# Replacements in a minibinder against L-rhamnose mutarotase

The starting design was a helical minibinder of 63 residues that had no reliably modelled position on its target, L-rhamnose mutarotase from Burkholderia ambifaria.

Target sequence: METIAFRMRLHPGKRDEYRRRHDAIWPELADALRAAGISDYWIFLDEDTHHLFAVLKRPIGHRIAQLAETDVMRRWWAYMADLMATGPDGRPVEKSLEPMFHLE

Starting binder sequence: MTEDEADEAADILLEMSYNGASFEEVIRKGEEYLALMKAANEFLYKNFLPFYESVLEEMKKRQ

Co-folded model of the target and the binder:
Amino acid sequence: METIAFRMRLHPGKRDEYRRRHDAIWPELADALRAAGISDYWIFLDEDTHHLFAVLKRPIGHRIAQLAETDVMRRWWAYMADLMATGPDGRPVEKSLEPMFHLE
Amino acid sequence: MTEDEADEAADILLEMSYNGASFEEVIRKGEEYLALMKAANEFLYKNFLPFYESVLEEMKKRQ
């Protein structure tokens, strides 16, 4: 099991809509995330910069690459794309964060 | 223009909007960035445009 983190960028003024859409997360998407091995998934917003900081746990045998190919994940990204910065493939632009400290 | 430079452009536009720049100043800078991005990479332009529009919308709410 490993913990990873990355950041994304929300468009200014989209905080409430971003939260609302996640509060109503599609059950199929939530199931797919869990099936890929994701657990303890948090997304935090820095309102000053509009950076979103995601933290999650995944096992060594996780299926996150396979998740990215699924219809439900692609539909979710398309649904969310108007709120945030996205890459050429329609996925949120993600910048990996380096772990600097972990206290068990 | 790189993805990192586009990210810096977003930071600059936000800082201007929070630090008292006029609508005219923000528009001028935002249009300058859009032109640079369009010339460099259509994807950067497409991604920055809605960000820039949202900055202007948020400035209008603060007036």

All structures and effects on binding described here were computed, not measured. Each step altered the best binder so far, called the template.

1. The first step put glycine in place of Phe43 and tyrosine in place of Phe51, both in helix 3 and neither with assignable contacts. The pair was predicted to be tolerated, without gain. The binder still had no definite placement, so little could be learned about either side chain, and the starting design remained the template.

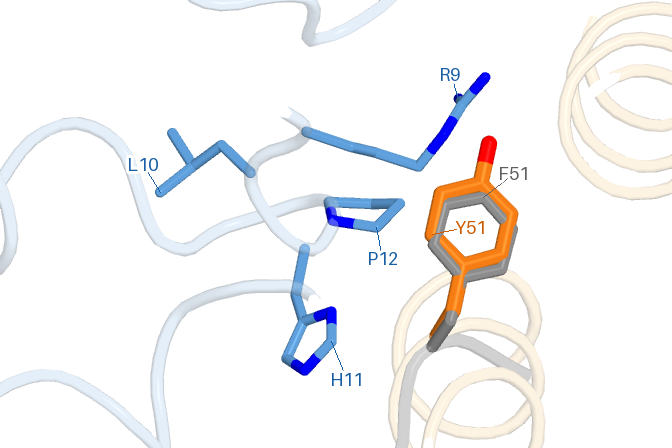
Tyrosine in place of Phe51 is shown near target Arg9, His11 and Pro12, with the old side chain gray, the new one orange and target residues blue. Throughout, dashed lines are the polar contacts of just the one model drawn; a bond that most other predictions lack is treated as absent in the text.

2. Methionine went in place of Asn47, another helix 3 residue whose partners were undefined. The replacement was predicted to be advantageous and entered the template. The binder now took up a definite position, with Met47 grazing target Ala85, Thr86 and Val93. A flexible nonpolar chain may suit this patch better than an amide, although such light contact hardly explains the whole gain.

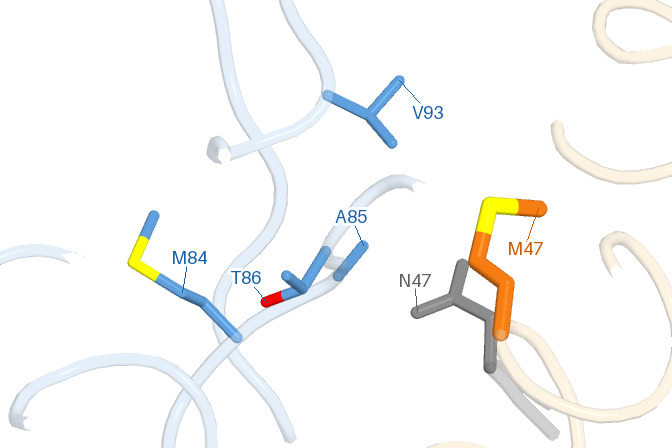
Methionine in place of Asn47 is shown with target Met84, Ala85, Thr86 and Val93.

3. Isoleucine in place of Phe23 was combined with glutamine in place of Pro50. Phe23, in helix 2, had no lasting target contact, while Pro50, in helix 3, rested against target His11. The prediction was neutral, and the template was kept. Ile23 stayed out of the interface and Gln50 still met His11, suggesting that this contact did not require proline.

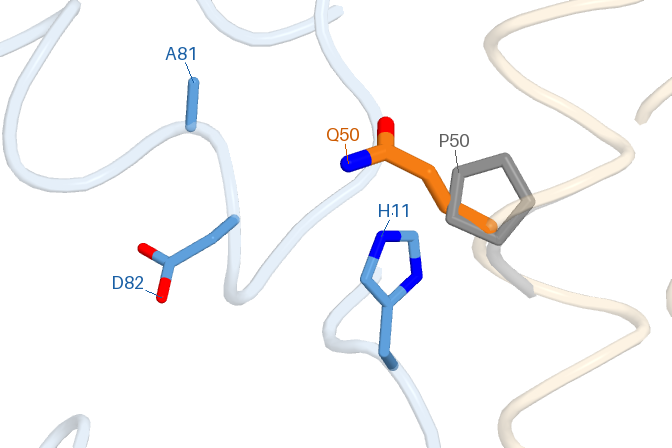
Glutamine in place of Pro50 is shown with target His11, Ala81 and Asp82.

4. Next came tryptophan in place of Asp7 and isoleucine in place of Glu58. In helix 1, Asp7 formed salt bridges with target Arg7, Arg9 and Lys95; in helix 3, Glu58 lay against target Pro12 and Gly13. The pair was predicted to be severely damaging and was discarded. The binder lost its defined placement. Removing an acid from a basic patch was a plausible cause, but either replacement could have contributed.

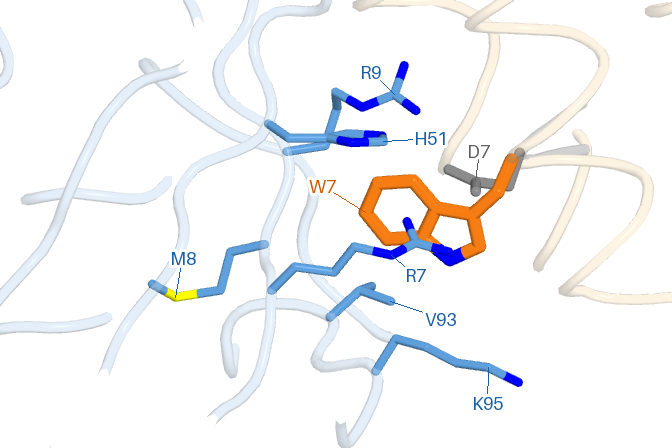
Tryptophan in place of Asp7 is shown with target Arg7, Arg9, His51 and Lys95.

5. Tyrosine was tried in place of Phe43, whose ring leaned on the target loop at Gly87 and Pro88. Predicted to be slightly advantageous, it was carried forward. Tyr43 touched the same residues, so the contacts did not explain the small gain; the hydroxyl may simply have suited a partly exposed position.

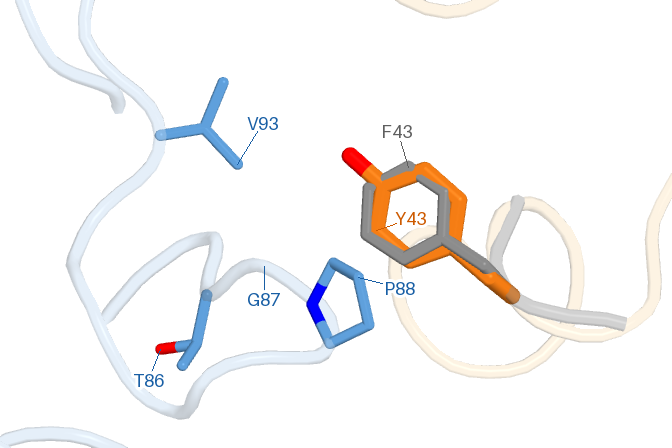
Tyrosine in place of Phe43 is shown with target Thr86, Gly87 and Pro88.

6. This step placed glutamate in place of Asp7, then paired with target Arg7 and Arg9, and aspartate in place of Ser54, which touched target Pro12 from helix 3. The predicted effect was strongly damaging, and neither was kept. No dependable arrangement of the complex remained. Since glutamate preserved the charge at position 7, the new charge beside the target proline was a reasonable, though unproven, suspect.

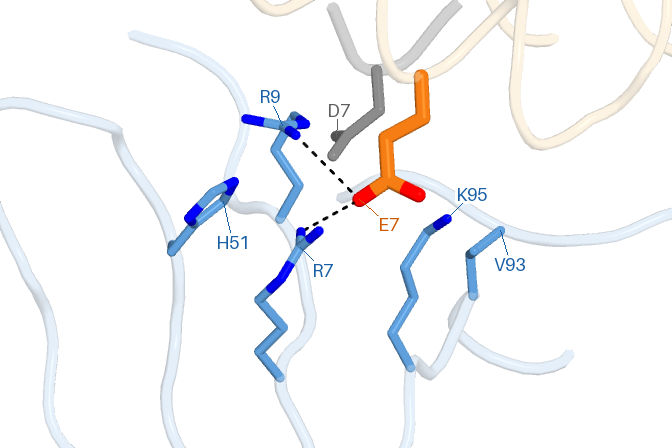
Glutamate in place of Asp7 is shown with target Arg7, Arg9, His51 and Lys95.

7. Leucine alone went in place of Glu58, the neighbor of target Pro12 and Gly13. It was predicted to be damaging, and the template stood. The binder's position again became uncertain, as it had with isoleucine here in step 4. This end of helix 3 may favor a polar or acidic side chain, although Glu58 had shown no salt bridge.

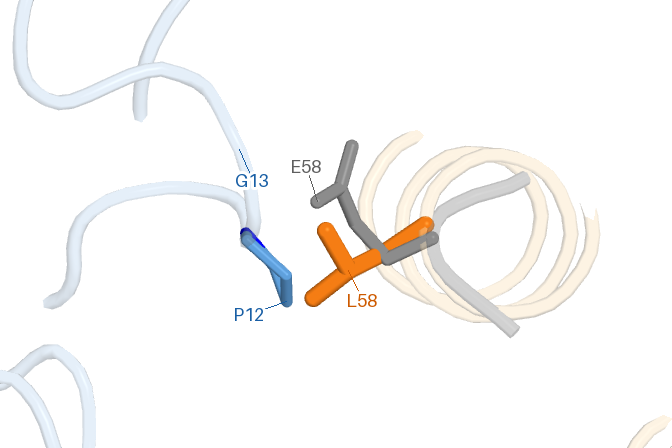
Leucine in place of Glu58 is shown with target Pro12 and Gly13.

8. In helix 1, glutamine was put in place of Tyr18, which hydrogen-bonded to target His50. The replacement was predicted to be tolerated but offered no advantage and was not adopted. Gln18 only brushed target Asp48 and His50, implying that the tyrosine's ring and hydrogen bond were dispensable.

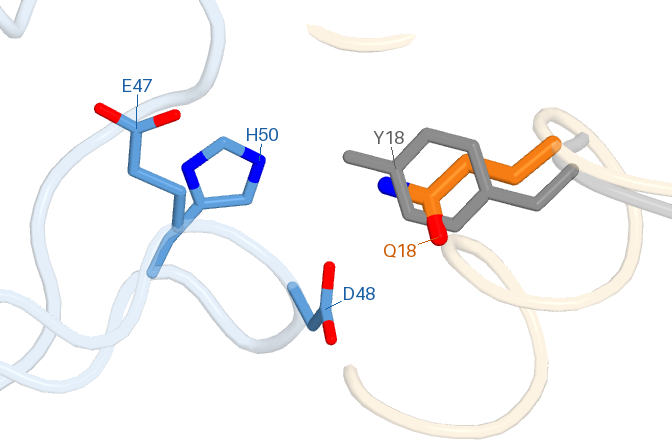
Glutamine in place of Tyr18 is shown with target Glu47, Asp48 and His50.

9. Tryptophan went in place of Val55, a helix 3 residue that scarcely reached target Pro12. This was predicted to be damaging, so valine stayed. Trp55 made fuller contact with Pro12, but binder Tyr18 lost its hydrogen bond to target His50, and binder Met47 and Phe51 lost contact with target Ala85 and His11, respectively. In this template, accommodating the large ring apparently cost more than it returned.

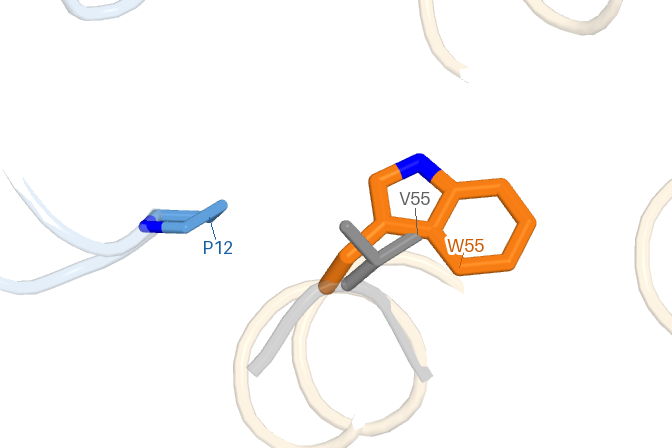
Tryptophan in place of Val55 is shown with target Pro12.

10. Two neighbors in helix 1 changed together: tyrosine in place of Ala6, which had no persistent contact, and glutamate in place of Asp7, the partner of target Arg7 and Arg9. The pair was predicted to be advantageous and joined the template. Tyr6 lay against target Arg9 and Ala85, while Glu7 formed a salt bridge with Arg9 and a hydrogen bond to target His51. Added aromatic surface and a longer acidic reach may both have helped. Glutamate was evidently acceptable here, which increased suspicion of Asp54 in step 6.

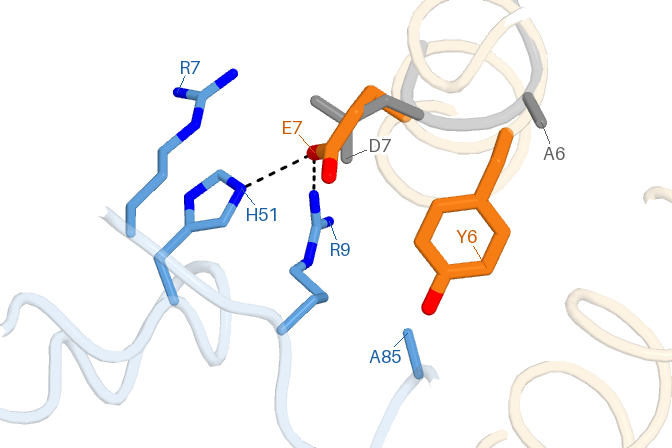
Tyrosine in place of Ala6 and glutamate in place of Asp7 are shown with target Arg7, Arg9, His51 and Ala85.

11. Tyrosine was introduced in place of Asp4, which formed a salt bridge from helix 1 to target Lys95. The computed effect was damaging, and aspartate was retained. Tyr4 found no regular partner, and binder Glu3 parted from target Val93. The likely cost was an ion pair given up for nothing.

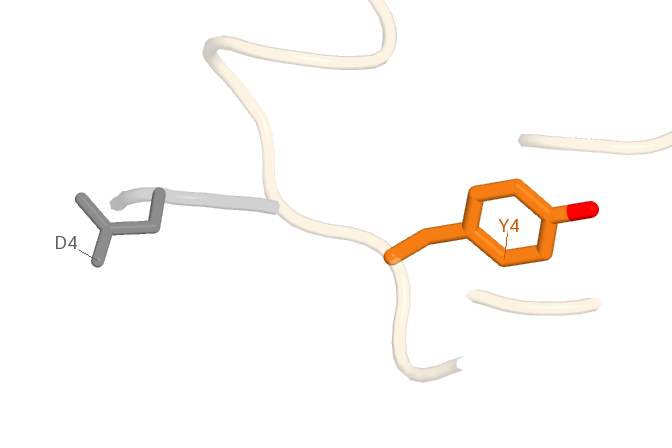
Tyrosine in place of Asp4 is shown with the old binder superimposed on the new pose and no target residue near enough to draw.

12. Alanine in place of Tyr43 accompanied tryptophan in place of Val55. Tyr43 had rested on target Gly87 and Pro88, and Val55 had just reached target Pro12. The combination was predicted to be slightly advantageous and became the template. Ala43 left the interface and binder Tyr18 lost its hydrogen bonds, but Trp55 settled against Pro12, and binder Met47 and Ser54 gained contact with target Val93 and His11, respectively. The contrast with step 9 suggested that tryptophan's value depended on context, whether the smaller residue 43, the altered helix 1 or both.

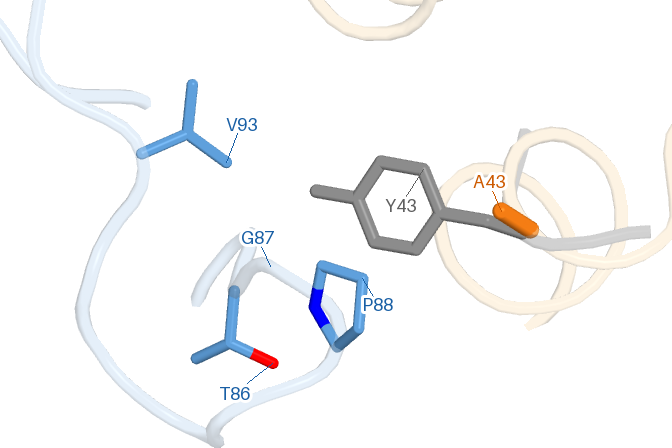
Alanine in place of Tyr43 is shown with target Gly87, Pro88 and Val93.

13. Tyrosine was tried again in place of Phe51, whose ring now sat among target Arg9, His11 and Pro12. It was predicted to be highly damaging and was dropped. Tyr51 kept those contacts and added a hydrogen bond to target His50, but binder Ser54 came away from target His11 and Pro12. Fitting in the hydroxyl may have displaced helix 3. In step 1 there had been no settled interface to disturb.

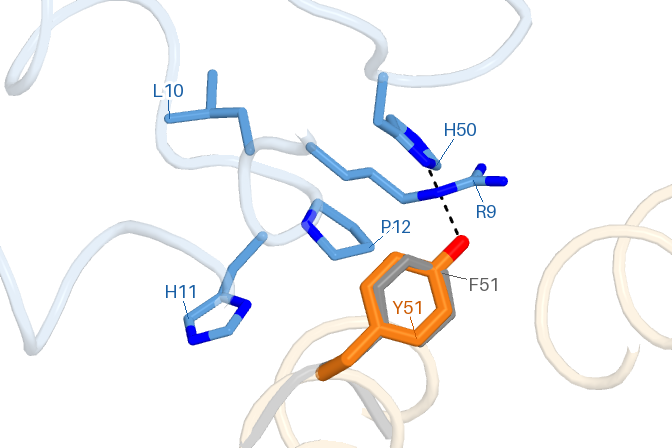
Tyrosine in place of Phe51 is shown with target Arg9, His11, Pro12 and His50.

14. Threonine went in place of Leu14, which reached from helix 1 to target Thr49 and His50. A strongly damaging effect was predicted, and leucine remained. Thr14 touched only Thr49, while binder Glu7 exchanged its hydrogen bond to target His51 for a salt bridge with target Arg7. The shorter, more polar side chain probably filled the site poorly, and threonine is also less favorable in a helix.

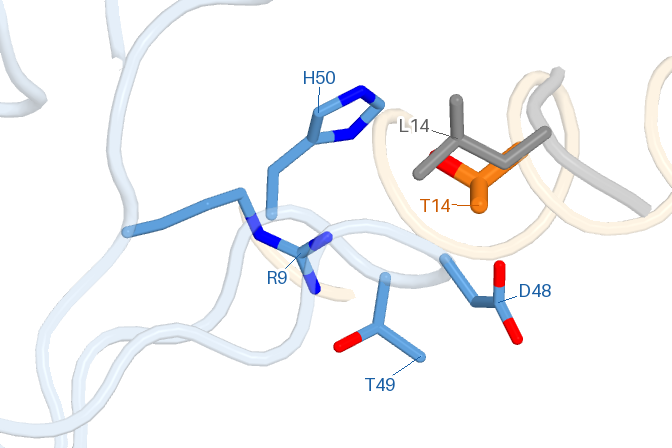
Threonine in place of Leu14 is shown with target Arg9, Thr49 and His50.

15. Leucine in place of Ala10 was paired with aspartate in place of Ser54. Ala10, in helix 1, abutted target Arg9, and Ser54 abutted target His11 and Pro12. The pair, predicted to be severely damaging, was set aside. The binder could no longer be placed reliably. Both small residues may have occupied tight spaces, though their effects were not separated.

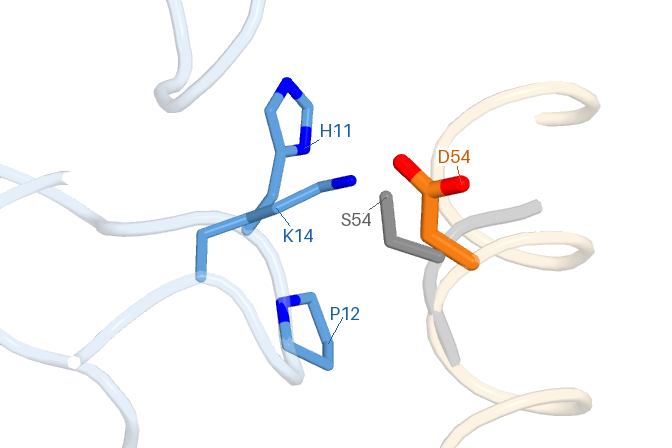
Aspartate in place of Ser54 is shown with target His11, Pro12 and Lys14.

16. Helix 1 received tyrosine in place of Asp11, a salt-bridge partner of target Arg9, and asparagine in place of Leu14, which covered target Thr49 and His50. Together they were predicted to be very damaging, leaving the template unchanged. Tyr11 made no sustained contact, and Asn14 hydrogen-bonded to the backbone of Thr49. That bond apparently could not offset the combined loss of charge pairing and nonpolar packing.

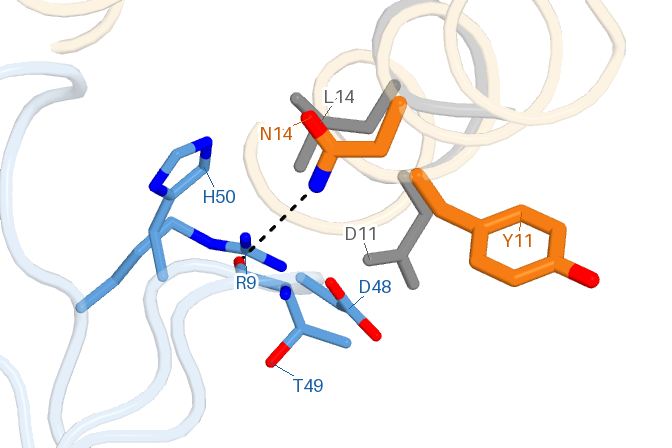
Tyrosine in place of Asp11 and asparagine in place of Leu14 are shown with target Arg9, Asp48, Thr49 and His50.

17. Helix 3 received lysine in place of Pro50, which touched target His11, and methionine in place of Phe51, which touched target Arg9, His11 and Pro12. The step was predicted to be greatly damaging and was not retained. Lys50 merely skimmed His11, and Met51 held only Pro12. Loss of the broad aromatic ring seemed the likelier cause, since position 50 had accepted glutamine, but the added positive charge could also have mattered.

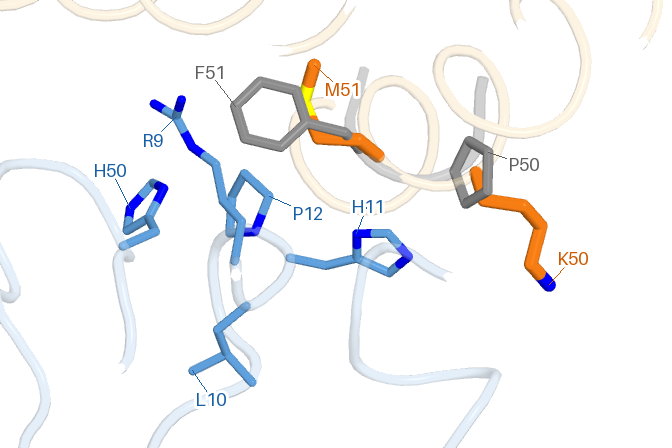
Lysine in place of Pro50 and methionine in place of Phe51 are shown with target Arg9, His11, Pro12 and His50.

18. Threonine went in place of Ala10, beside target Arg9, and histidine in place of Ser54, beside target His11 and Pro12. The predicted result was severely damaging, and both were discarded. As in step 15, enlarging these two residues together left no credible placement, consistent with crowding at one or both sites.

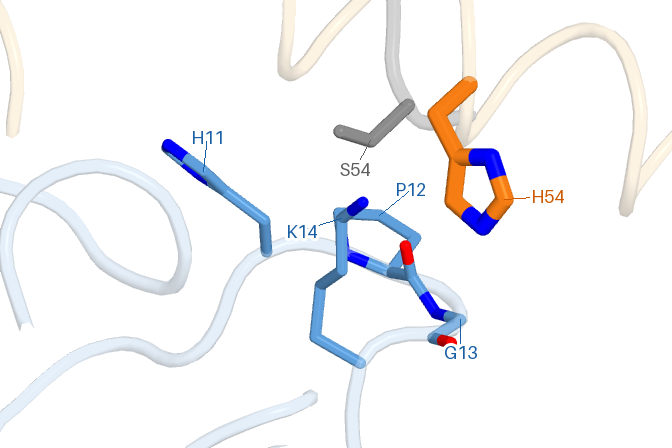
Histidine in place of Ser54 is shown with target His11, Pro12, Gly13 and Lys14.

19. Alanine in place of Tyr6 and aspartate in place of Glu7 restored two starting residues. Tyr6 had contacted target Arg9 and Ala85, and Glu7 had engaged target Arg9, His51 and Lys95. The reversal was predicted to be strongly damaging and was rejected. The binder's position became undefined, supporting the value of the pair from step 10 without showing which member mattered more.

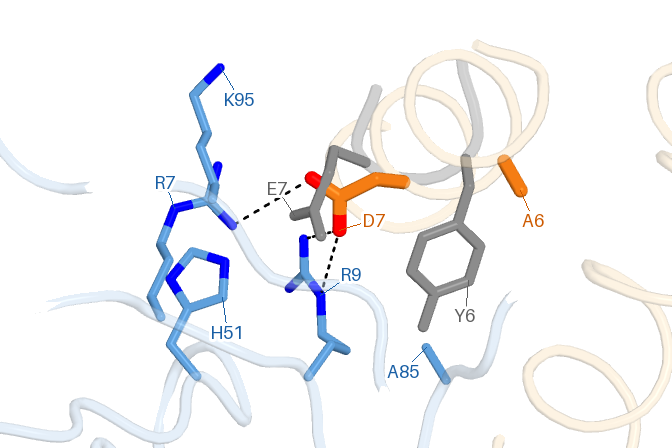
Alanine in place of Tyr6 and aspartate in place of Glu7 are shown with target Arg7, Arg9, His51, Ala85 and Lys95.

The best design was the template established in step 12: MTEDEYEEAADILLEMSYNGASFEEVIRKGEEYLALMKAANEALYKMFLPFYESWLEEMKKRQ

It differed from the start by Tyr6, Glu7, Ala43, Met47 and Trp55. Its predicted binding was far better than that of the starting design, and its interface was modelled with moderate confidence.

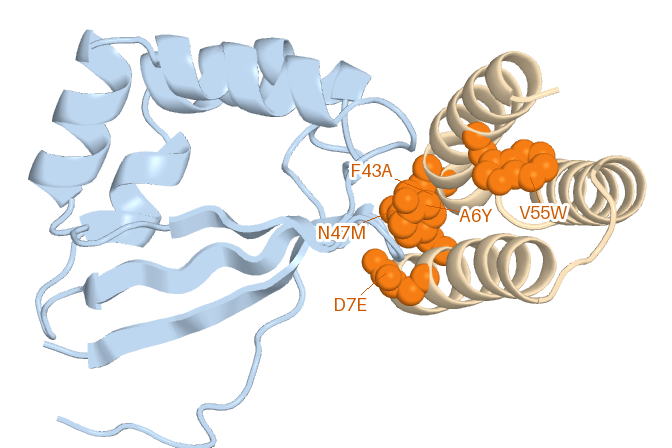
The whole final complex is shown with the target pale blue, the binder pale orange and the side chains that differ from the start as orange spheres.

Against this target, the predictions favored an interface shared between two helices. Helix 1 supplied acids to the basic residues on the target's strands: Asp4 for target Lys95, and Glu7 and Asp11 for target Arg9. Glu7 was favored together with aromatic Tyr6, and nonpolar Leu14 was preferred over target Thr49 and His50. Helix 3 supplied packing, with flexible Met47 against target Val93 and the unsubstituted ring of Phe51 against target Arg9, His11 and Pro12. Binder Ser54, Trp55 and Glu58 gathered around that proline, although tryptophan was favored only in the company of other replacements. Binder positions 18, 23 and 43 appeared more forgiving.

The predictions argued against trading the helix 1 acids for aromatic rings, putting a short polar residue at position 14, adding a hydroxyl to Phe51 or making position 58 hydrophobic. On the evidence of paired replacements, they also favored keeping positions 10 and 54 small. A new hydrogen bond was no assurance of a predicted gain when existing packing was lost with it.